# Shaping a nanobody against a DUF4936 protein

The surface this nanobody covers is built from two loops, part of a helix and a little exposed strand. Prolines, a valine and a leucine offer greasy spots to lean on, with acidic and basic side chains close by. The target is a DUF4936 domain-containing protein from Pseudomonadota, and the sequence may be just one domain of it.

Target: MPCSYYIYYRVAPDKVEDCGPKIRELLAAVEKKTGITGRLLRKRGEPLLWMEVYEHVRDEAQFEWEVADIADQLKVKECLEADTTRHVECFETNA

Starting nanobody: EVQLVESGGGLVQAGGSLRLSCVASGIDVRGNLLAWYRQPPGNERDWVATIWKGKTWYADSVKGRFTVSRDNAKNTLYLQMNSLEPEDTATYYCWDYNSSIWGQGTLVTVSS

Computed backbone of the complex, before any changes:
């Protein structure tokens, strides 16, 4: 059963200008390695709360490993509000 | 279109004070995340302060000396700089998060 991944986190105010390009680079690398096109959203009214959305992921183990590895290589953790993490939720279609 | 115009820069002696202004058009300063950055001569641009609604954030190097604020009626962002030091010498820019637009900058020179 394909899963849709919702990955969200808070960006530090002093990193927000640089973080956008870094996350776009993450999305491109994930697509190159997995074939999954991601989208980057921000919460209306809370502009430092960001969400990556990746839909129809079939090989969950590969996807989770690649996203984590690429995020580590790009030092995405350095963009985040201190002592916070990227939160990962996986949802399947509710037909 | 979004435009940001900084002013208020100039030459000031160490220990002095200066207030910078950033007049915005095309956005509402009340609802937008806005920031001040500075670029010292020959160096990269450094983050200084951010304001969003009732929250403010400051770089460690300016905490307690600089205050960011806004005037919603004038659609203007301010940076009050006190106890200025020679290392505060830079071109100061305001930045709007939503549009990614920078102002043209205003030069602050702090002499010893």
């Amino acid at each position: 059963m394909p899963c849709s991944y919702y990955i969200y986190y808070r960006v530090a105010p002093d990193k927000v200008e640089d973080c956008g390009p870094k996350i776009r680079e993450l999305l491109a690398a994930v697509e190159k390695k997995t074939g999954i096109t991601g989208r980057l959203l921000r919460k209306r009214g809370e502009p430092l709360l960001w969400m990556e959305v990746y839909e129809h992921v079939r090989d969950e183990a590969q996807f989770e490993w690649e996203v984590a590895d690429i995020a580590d290589q790009l030092k995405v953790k350095e963009c985040l509000e201190a002592d916070t993490t990227r939160h990962v939720e996986c949802f399947e279609t509710n037909a | 279109e979004v435009q940001l115009v900084e002013s208020g820069g100039g030459l000031v002696q160490a220990g002095g004070s200066l207030r910078l202004s950033c007049v915005a058009s095309g956005i509402d300063v009340r609802g937008n995340l806005l920031a001040w950055y500075r670029q010292p001569p020959g160096n990269e641009r450094d983050w200084v302060a951010t304001i969003w609604k009732g929250k403010t954030w400051y770089a460690d190097s300016v905490k307690g000396r600089f205050t960011v604020s806004r005037d919603n009626a004038k659609n203007t962002l301010y940076l009050q700089m006190n106890s200025l030091e020679p290392e505060d010498t830079a071109t100061y820019y305001c930045w709007d998060y939503n549009s990614s637009i920078w102002g043209q900058g205003t030069l602050v020179t702090v002499s010893s």

Nobody has measured binding here: every structure and outcome is a computer prediction. Residues are numbered sequentially along each chain, not by an antibody scheme.

At the start, the binder's Leu33 (CDR1) and Trp52 (CDR2) rest on the target loop around Pro47. Its Thr50 and Trp57 (CDR2) and Trp47 (framework) cover the target's Pro13 and Asp14. From CDR3, Trp95 lies on the target's helical Val16 and Glu17, while Tyr97 and Asn98 reach its strand residue Arg42.

Every swap is in the binder, and each variant is compared with the baseline, the best design so far.

## Trp52 to Tyr, Trp57 to Tyr, Tyr97 to Gln

For the target, the predicted effect of these swaps is favorable, and the variant becomes the baseline. Tyr52 keeps the target's Pro47 and trades Gly45 and Glu46 for Leu48, which Tyr57 also reaches while staying on Pro13. Gln97 gives up the tyrosine's packing on Pro47 and all contact with the target's Trp50, but still lies against Val16 and Arg42 and hydrogen-bonds to the Pro47 backbone.

Nearby, the binder's Trp47 now touches Pro13, and Thr50 hydrogen-bonds to that proline's backbone. Smaller side chains may let the binder settle differently, though no single swap can take the credit.

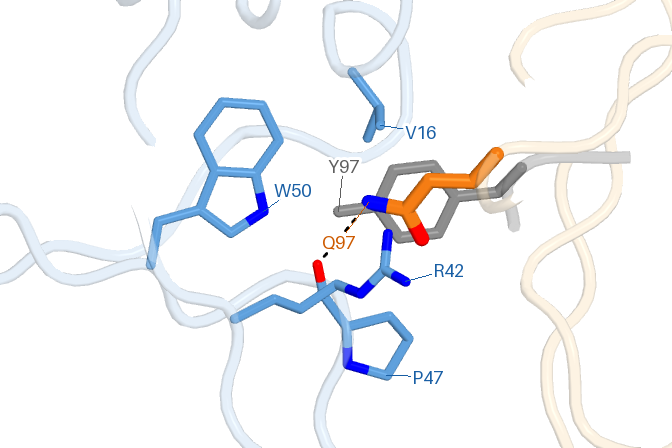
Tyr97 to Gln, with the old side chain gray, the new one orange, and the target's Val16, Arg42, Pro47 and Trp50 blue. The close-ups each come from a single predicted structure, whose polar contacts are dashed; a bond that most other predictions lack is treated as absent in the text.

## Tyr52 to Asn

Tyr52 to Asn probably leaves the binder holding the target far less tightly. The tyrosine ring covers the target's Pro47 and Leu48, and with asparagine there the model finds no convincing way to dock. Aromatic rings pack well against proline, so the likely cost is the loss of that broad face, which a short amide cannot replace.

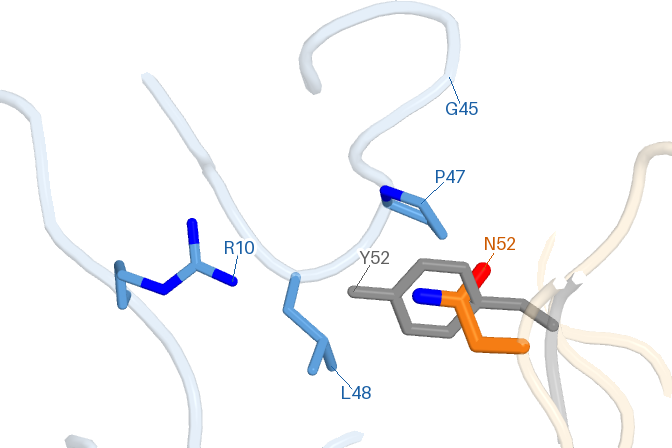
Tyr52 to Asn beside the target's Gly45, Pro47 and Leu48.

## Tyr52 to Ala, Tyr57 to Phe, Trp95 to Leu

When these swaps are modeled, the complex is strongly destabilized and has no dependable arrangement. Ala52 removes the ring over the target's Pro47, Phe57 drops a hydroxyl near Pro13, and Leu95 offers less surface to Val16 and Glu17. Given the asparagine result, position 52 alone could account for it.

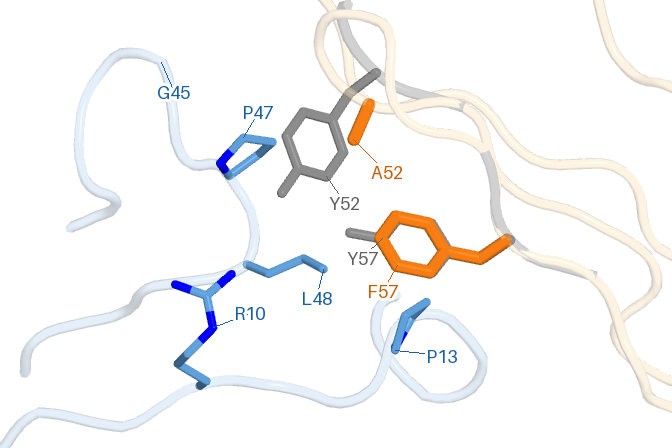
Tyr52 to Ala and Tyr57 to Phe, laid onto the baseline pose near the target's Pro13, Pro47 and Leu48.

## Leu33 to Ile, Thr50 to Arg, Tyr57 to Phe

This variant's predicted affinity comes out far behind the baseline's, and its placement is uncertain. Isoleucine branches closer to the backbone than the leucine that fits against the target's Pro47 and Leu48. Arginine puts a long, charged chain where a small threonine bonds to the Pro13 backbone. Crowding is plausible, but Phe57 may contribute too.

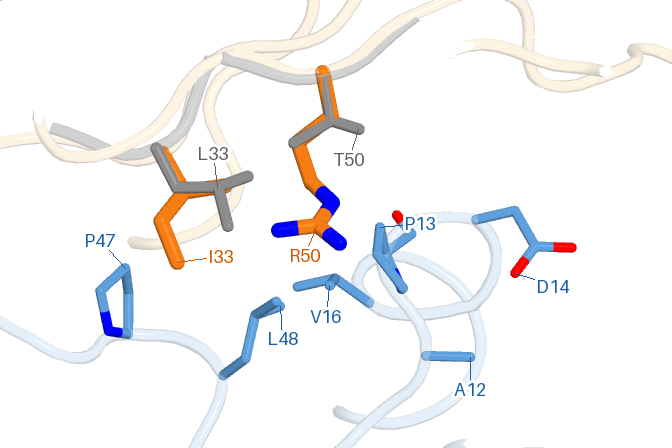
Leu33 to Ile and Thr50 to Arg, overlaid on the baseline pose with the target's Pro13, Asp14, Pro47 and Leu48.

## Tyr52 to Val, Trp95 to Tyr, Gln97 to Glu

Against the target, this trio is computed to be highly unfavorable, with no reliable pose. Valine is greasy but probably too short to replace the ring on the target's Pro47. Tyr95 shrinks the cover over Val16 and Glu17, and Glu97 lacks the amide hydrogens that glutamine can offer a backbone carbonyl.

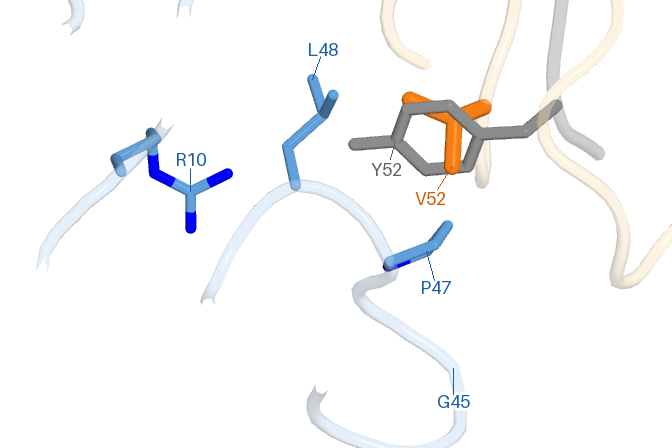
Tyr52 to Val near the target's Gly45, Pro47 and Leu48.

## Tyr57 to Trp

Tyr57 to Trp is expected to leave the binder gripping the target more tightly, and it carries forward. The restored tryptophan touches the same target residues as the tyrosine, Pro13 and Leu48, and its larger ring may cover them more fully. The binder's Tyr52 shifts from Leu48 to Gly45, where it can hydrogen-bond to the backbone. The first variant's gain therefore seems to have come from positions 52 or 97, or both.

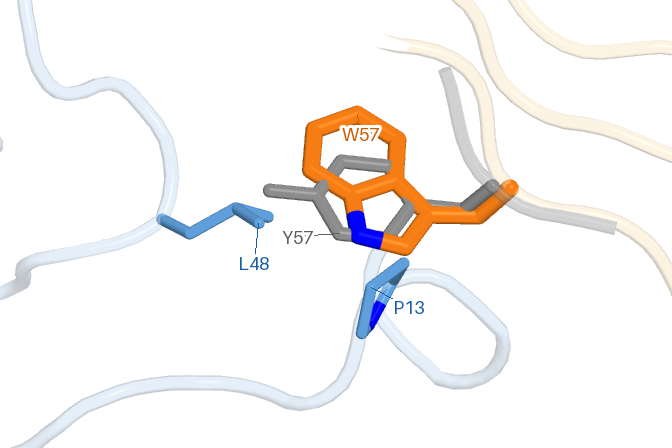
Tyr57 to Trp against the target's Pro13 and Leu48.

## Thr50 to Arg, Trp95 to Met, Asn98 to Arg

Modeled with these swaps, the complex is sharply destabilized, and no clear docking emerges. Asn98 hydrogen-bonds to the target's Arg42 in the baseline, so an arginine there would bring positive charges together. Arg50 again puts bulk beside Pro13, and Met95 replaces a flat ring over Val16 with a flexible chain. Any of these could hurt.

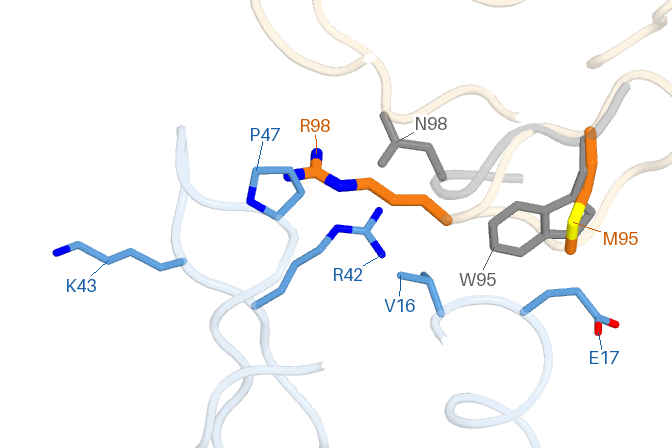
Asn98 to Arg and Trp95 to Met, placed on the baseline pose beside the target's Val16, Glu17 and Arg42.

## Leu33 to Tyr, Tyr52 to Trp, Trp95 to Arg

In predicted affinity, this variant trails the baseline by a wide margin, and the model cannot place it with confidence. Tyr33 and Trp52 both add bulk at the target's Pro47 loop, and Trp52 removes the hydroxyl available to Gly45. Arg95 could in principle pair with the target's Glu17, but sacrifices the ring on Val16.

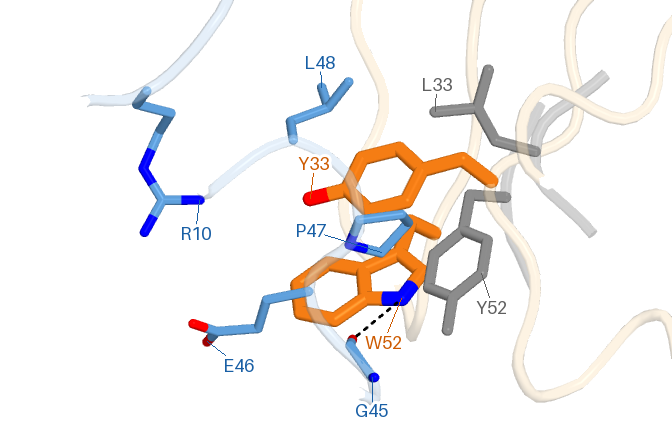
Leu33 to Tyr and Tyr52 to Trp along the target's Gly45, Glu46, Pro47 and Leu48.

## Trp57 to Phe, Gln97 to Asp, Asn98 to Gln

The forecast for this combination with the target is very unfavorable, without a trustworthy pose. Phe57 offers the target's Pro13 and Leu48 a smaller ring, and Gln98 lengthens a side chain that already reaches Arg42. Asp97 has the charge to suit that arginine, but is shorter than glutamine and cannot donate a hydrogen bond to the Pro47 backbone.

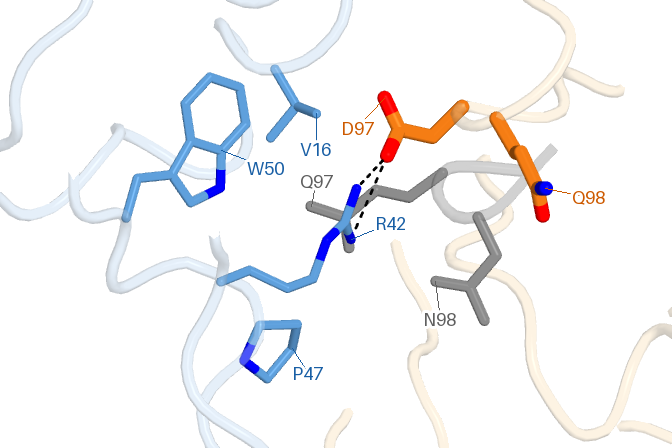
Gln97 to Asp and Asn98 to Gln among the target's Val16, Arg42, Pro47 and Trp50.

## Lys53 to Ser

Lys53 to Ser probably leaves the binder attached less tightly, so lysine stays. Neither side chain at this CDR2 position makes lasting contact with the target, and the contacts do not explain the result.

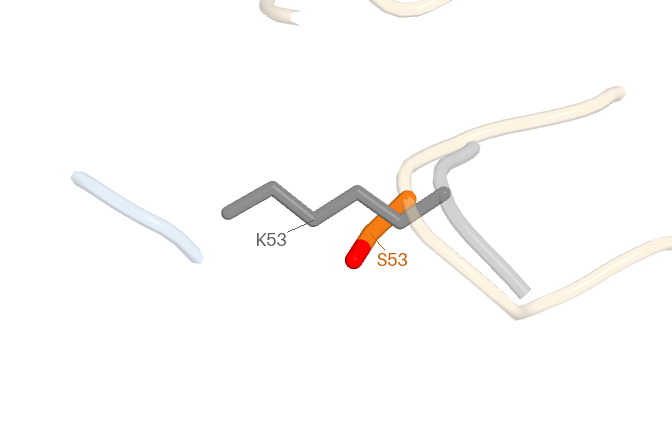
Lys53 to Ser, with no target residue near enough to draw.

## Thr50 to Met, Tyr52 to Leu, Gln97 to Trp

With these swaps in the model, the complex is badly destabilized and its geometry unresolved. Met50 has no hydroxyl for the target's Pro13 backbone, and Leu52 takes the ring off Gly45 and Pro47. Trp97 may be too bulky for glutamine's place between Val16 and Arg42, though their separate effects are unknown.

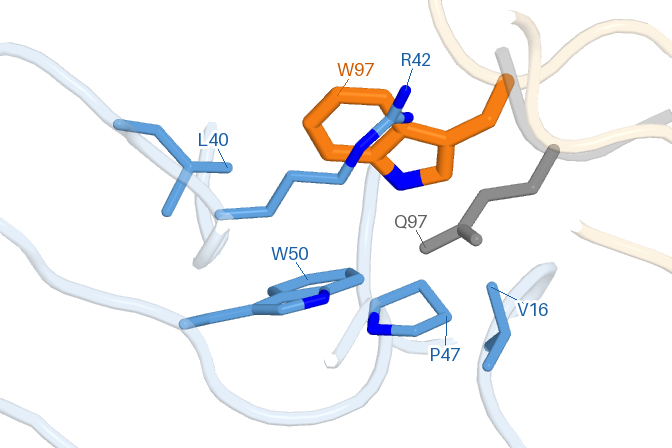
Gln97 to Trp amid the target's Val16, Arg42, Pro47 and Trp50.

## Trp57 to Tyr, Gln97 to Phe, Asn98 to Asp

The computed affinity of this variant falls far short of the baseline's, with no credible docking. Tyr57 undoes an earlier gain at the target's Pro13 and Leu48, and the Phe97 side chain cannot hydrogen-bond to the Pro47 backbone. Asp98 should complement the target's Arg42, but its own effect cannot be read in this company.

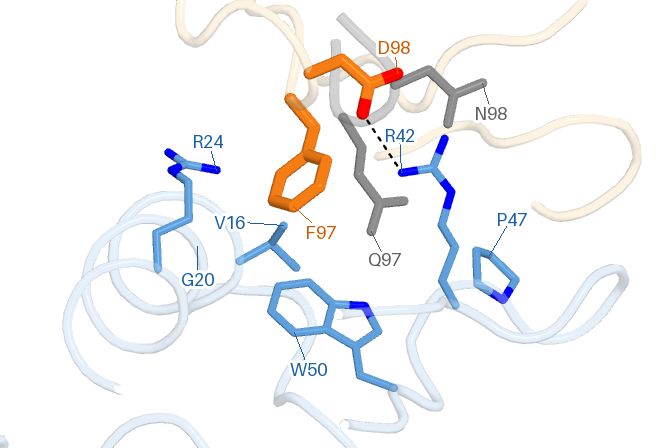
Gln97 to Phe and Asn98 to Asp near the target's Val16, Arg24, Arg42 and Pro47.

## Arg30 to Ser, Asn98 to Asp, Ser100 to Glu

Toward the target, these swaps are predicted to be favorable, and all three enter the baseline. Asp98 turns the asparagine's hydrogen bond with the target's Arg42 into a salt bridge. Glu100, in CDR3, forms another with the target's helical Arg24, where serine had no steady partner. Position 30, in CDR1, has no regular contact before or after.

In this design the binder's Gln97 also hydrogen-bonds to Arg42, and its framework Tyr37 touches Glu17. Matching acids to exposed arginines is the likeliest source of the gain, although the swaps are not tested separately.

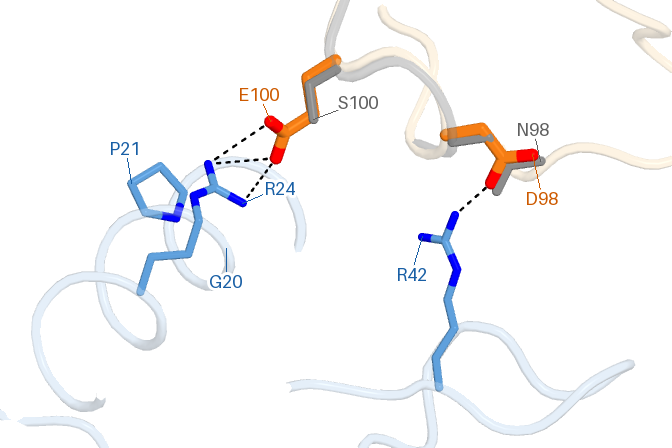
Asn98 to Asp and Ser100 to Glu with the target's Gly20, Pro21, Arg24 and Arg42.

## Tyr52 to Trp, Gln97 to Glu, Asp98 to Asn

Together, these swaps are expected to loosen the binder's hold on the target. Glu97 takes over the salt bridge to the target's Arg42 but loses the hydrogen bond to the Pro47 backbone, and Asn98 no longer makes steady contact. Trp52 still covers Gly45 and Pro47, and the binder's Lys55 gains a bond to the Gly45 backbone.

Meanwhile, the binder's Leu33 comes off Pro47 and Leu48, and Tyr37 leaves Glu17. Moving the acid along by one position, with a larger ring at 52, seems to keep the charge pairing at the expense of the surrounding fit.

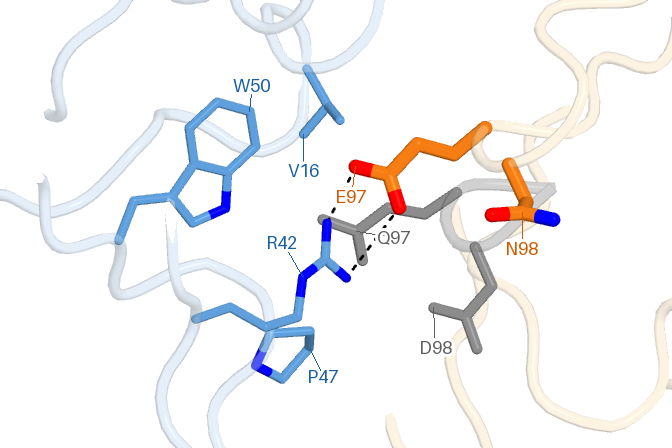
Gln97 to Glu and Asp98 to Asn beside the target's Val16, Arg42, Pro47 and Trp50.

## Leu33 to Phe, Trp95 to Asp, Glu100 to Pro

Modeling these swaps greatly destabilizes the complex and leaves the binder's position in doubt. Asp95 would set a negative charge beside the target's Glu17 while uncovering Val16. Pro100 cannot pair with Arg24, and Phe33 may crowd Pro47 and Leu48.

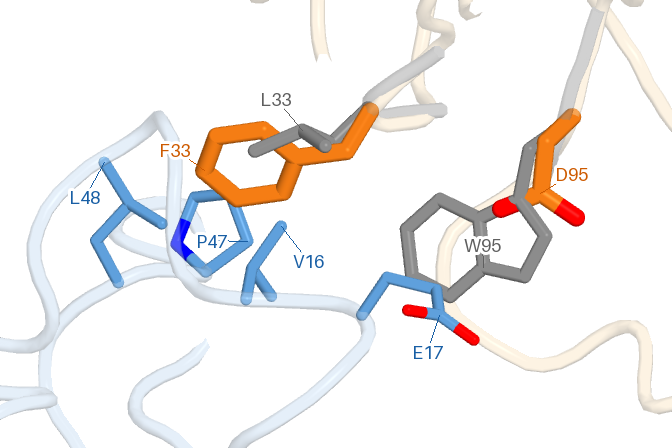
Leu33 to Phe and Trp95 to Asp, superimposed on the baseline pose with the target's Val16, Glu17, Pro47 and Leu48.

## Val29 to Ile, Trp57 to Tyr, Gln97 to Phe

On predicted affinity, this variant finishes far below the baseline, without a well-defined pose. Val29, in CDR1, has no steady target contact to lose. The other swaps repeat an earlier pairing, shrinking the ring on the target's Pro13 and removing the amide that bonds to Arg42 and the Pro47 backbone. Keeping both CDR3 acids does not appear to compensate.

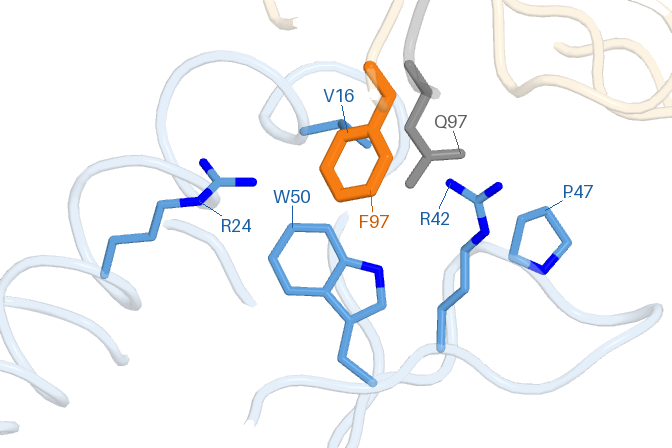
Gln97 to Phe surrounded by the target's Val16, Arg42, Pro47 and Trp50.

## Tyr52 to Asp, Asp98 to Ile, Glu100 to Pro

For binding to the target, the modeled effect of this set is strongly unfavorable. Asp52 still touches the target's Pro47 but loses Gly45. Ile98 only grazes Arg42, and Pro100 has no lasting partner. With the salt bridges and the ring gone at once, the loss is easy to rationalize but hard to apportion.

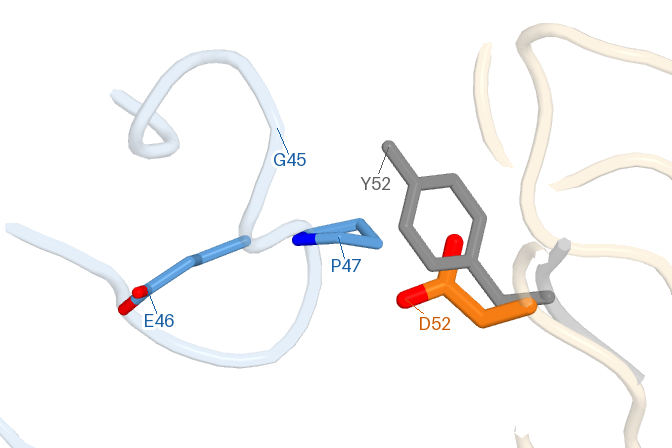
Tyr52 to Asp next to the target's Gly45, Glu46 and Pro47.

## Thr50 to Gly, Tyr52 to Phe, Glu100 to Arg

These swaps probably leave the binder much more weakly bound. Phe52 preserves the packing on the target's Gly45 and Pro47, which points suspicion at the other changes. Gly50 loses the hydrogen bond to the Pro13 backbone, and Arg100 lies against Arg24, putting like charges where a salt bridge was. The binder's Leu33 also trades Leu48 for Val16, and Tyr37 slips off Glu17.

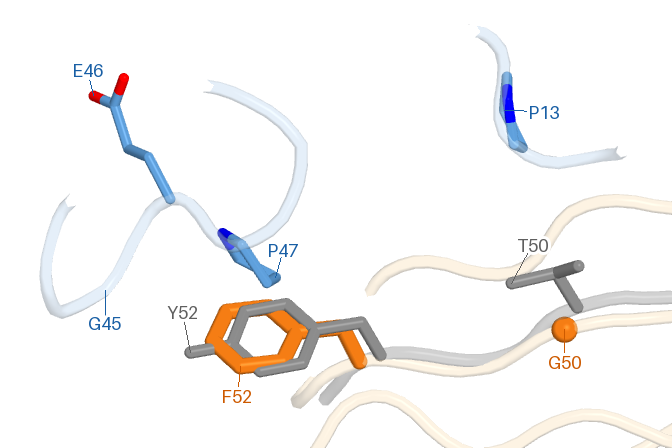
Tyr52 to Phe and Thr50 to Gly near the target's Pro13, Gly45, Glu46 and Pro47.

## What this target wants

The best design carries Arg30 to Ser, Trp52 to Tyr, Tyr97 to Gln, Asn98 to Asp and Ser100 to Glu. It is predicted to bind far better than the starting nanobody, though its modeled interface is only moderately certain.

Final nanobody: EVQLVESGGGLVQAGGSLRLSCVASGIDVSGNLLAWYRQPPGNERDWVATIYKGKTWYADSVKGRFTVSRDNAKNTLYLQMNSLEPEDTATYYCWDQDSEIWGQGTLVTVSS

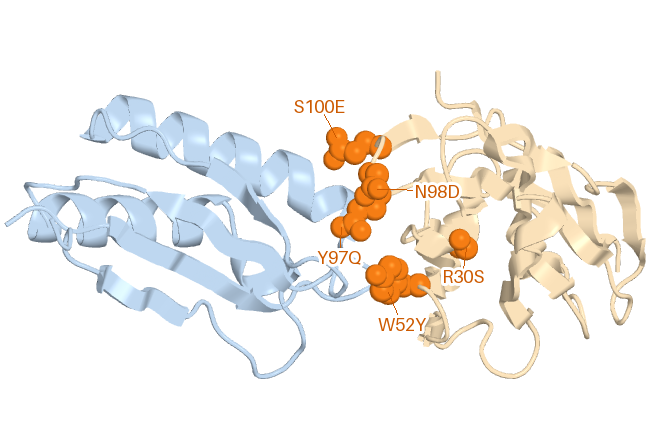
The final complex, with the target pale blue, the binder pale orange, and side chains that differ from the start as orange spheres.

The predictions favor aromatic cover for the target's prolines: the binder's Tyr52 on Gly45 and Pro47, and Trp57 on Pro13 and Leu48. Single swaps support both, with tyrosine far ahead of asparagine at 52 and tryptophan ahead of tyrosine at 57. They also favor keeping Lys53, for reasons that remain unclear.

The remaining evidence comes from combined swaps. It favors acids at binder positions 98 and 100, facing the target's Arg42 and Arg24, and a neutral glutamine at 97 that bonds to both Arg42 and the Pro47 backbone. Leu33 on Pro47 and Leu48, a small hydroxyl-bearing Thr50 at the Pro13 backbone, and Trp95 over Val16 and Glu17 look worth preserving. Framework residues Tyr37, Trp47 and Trp102, never varied, complete the contact with Pro13, Asp14 and Glu17.

The predictions discourage non-aromatic residues at 52, smaller rings at 57, added bulk at 33 or 50, giving up the tryptophan at 95, and positive charges facing the target's arginines.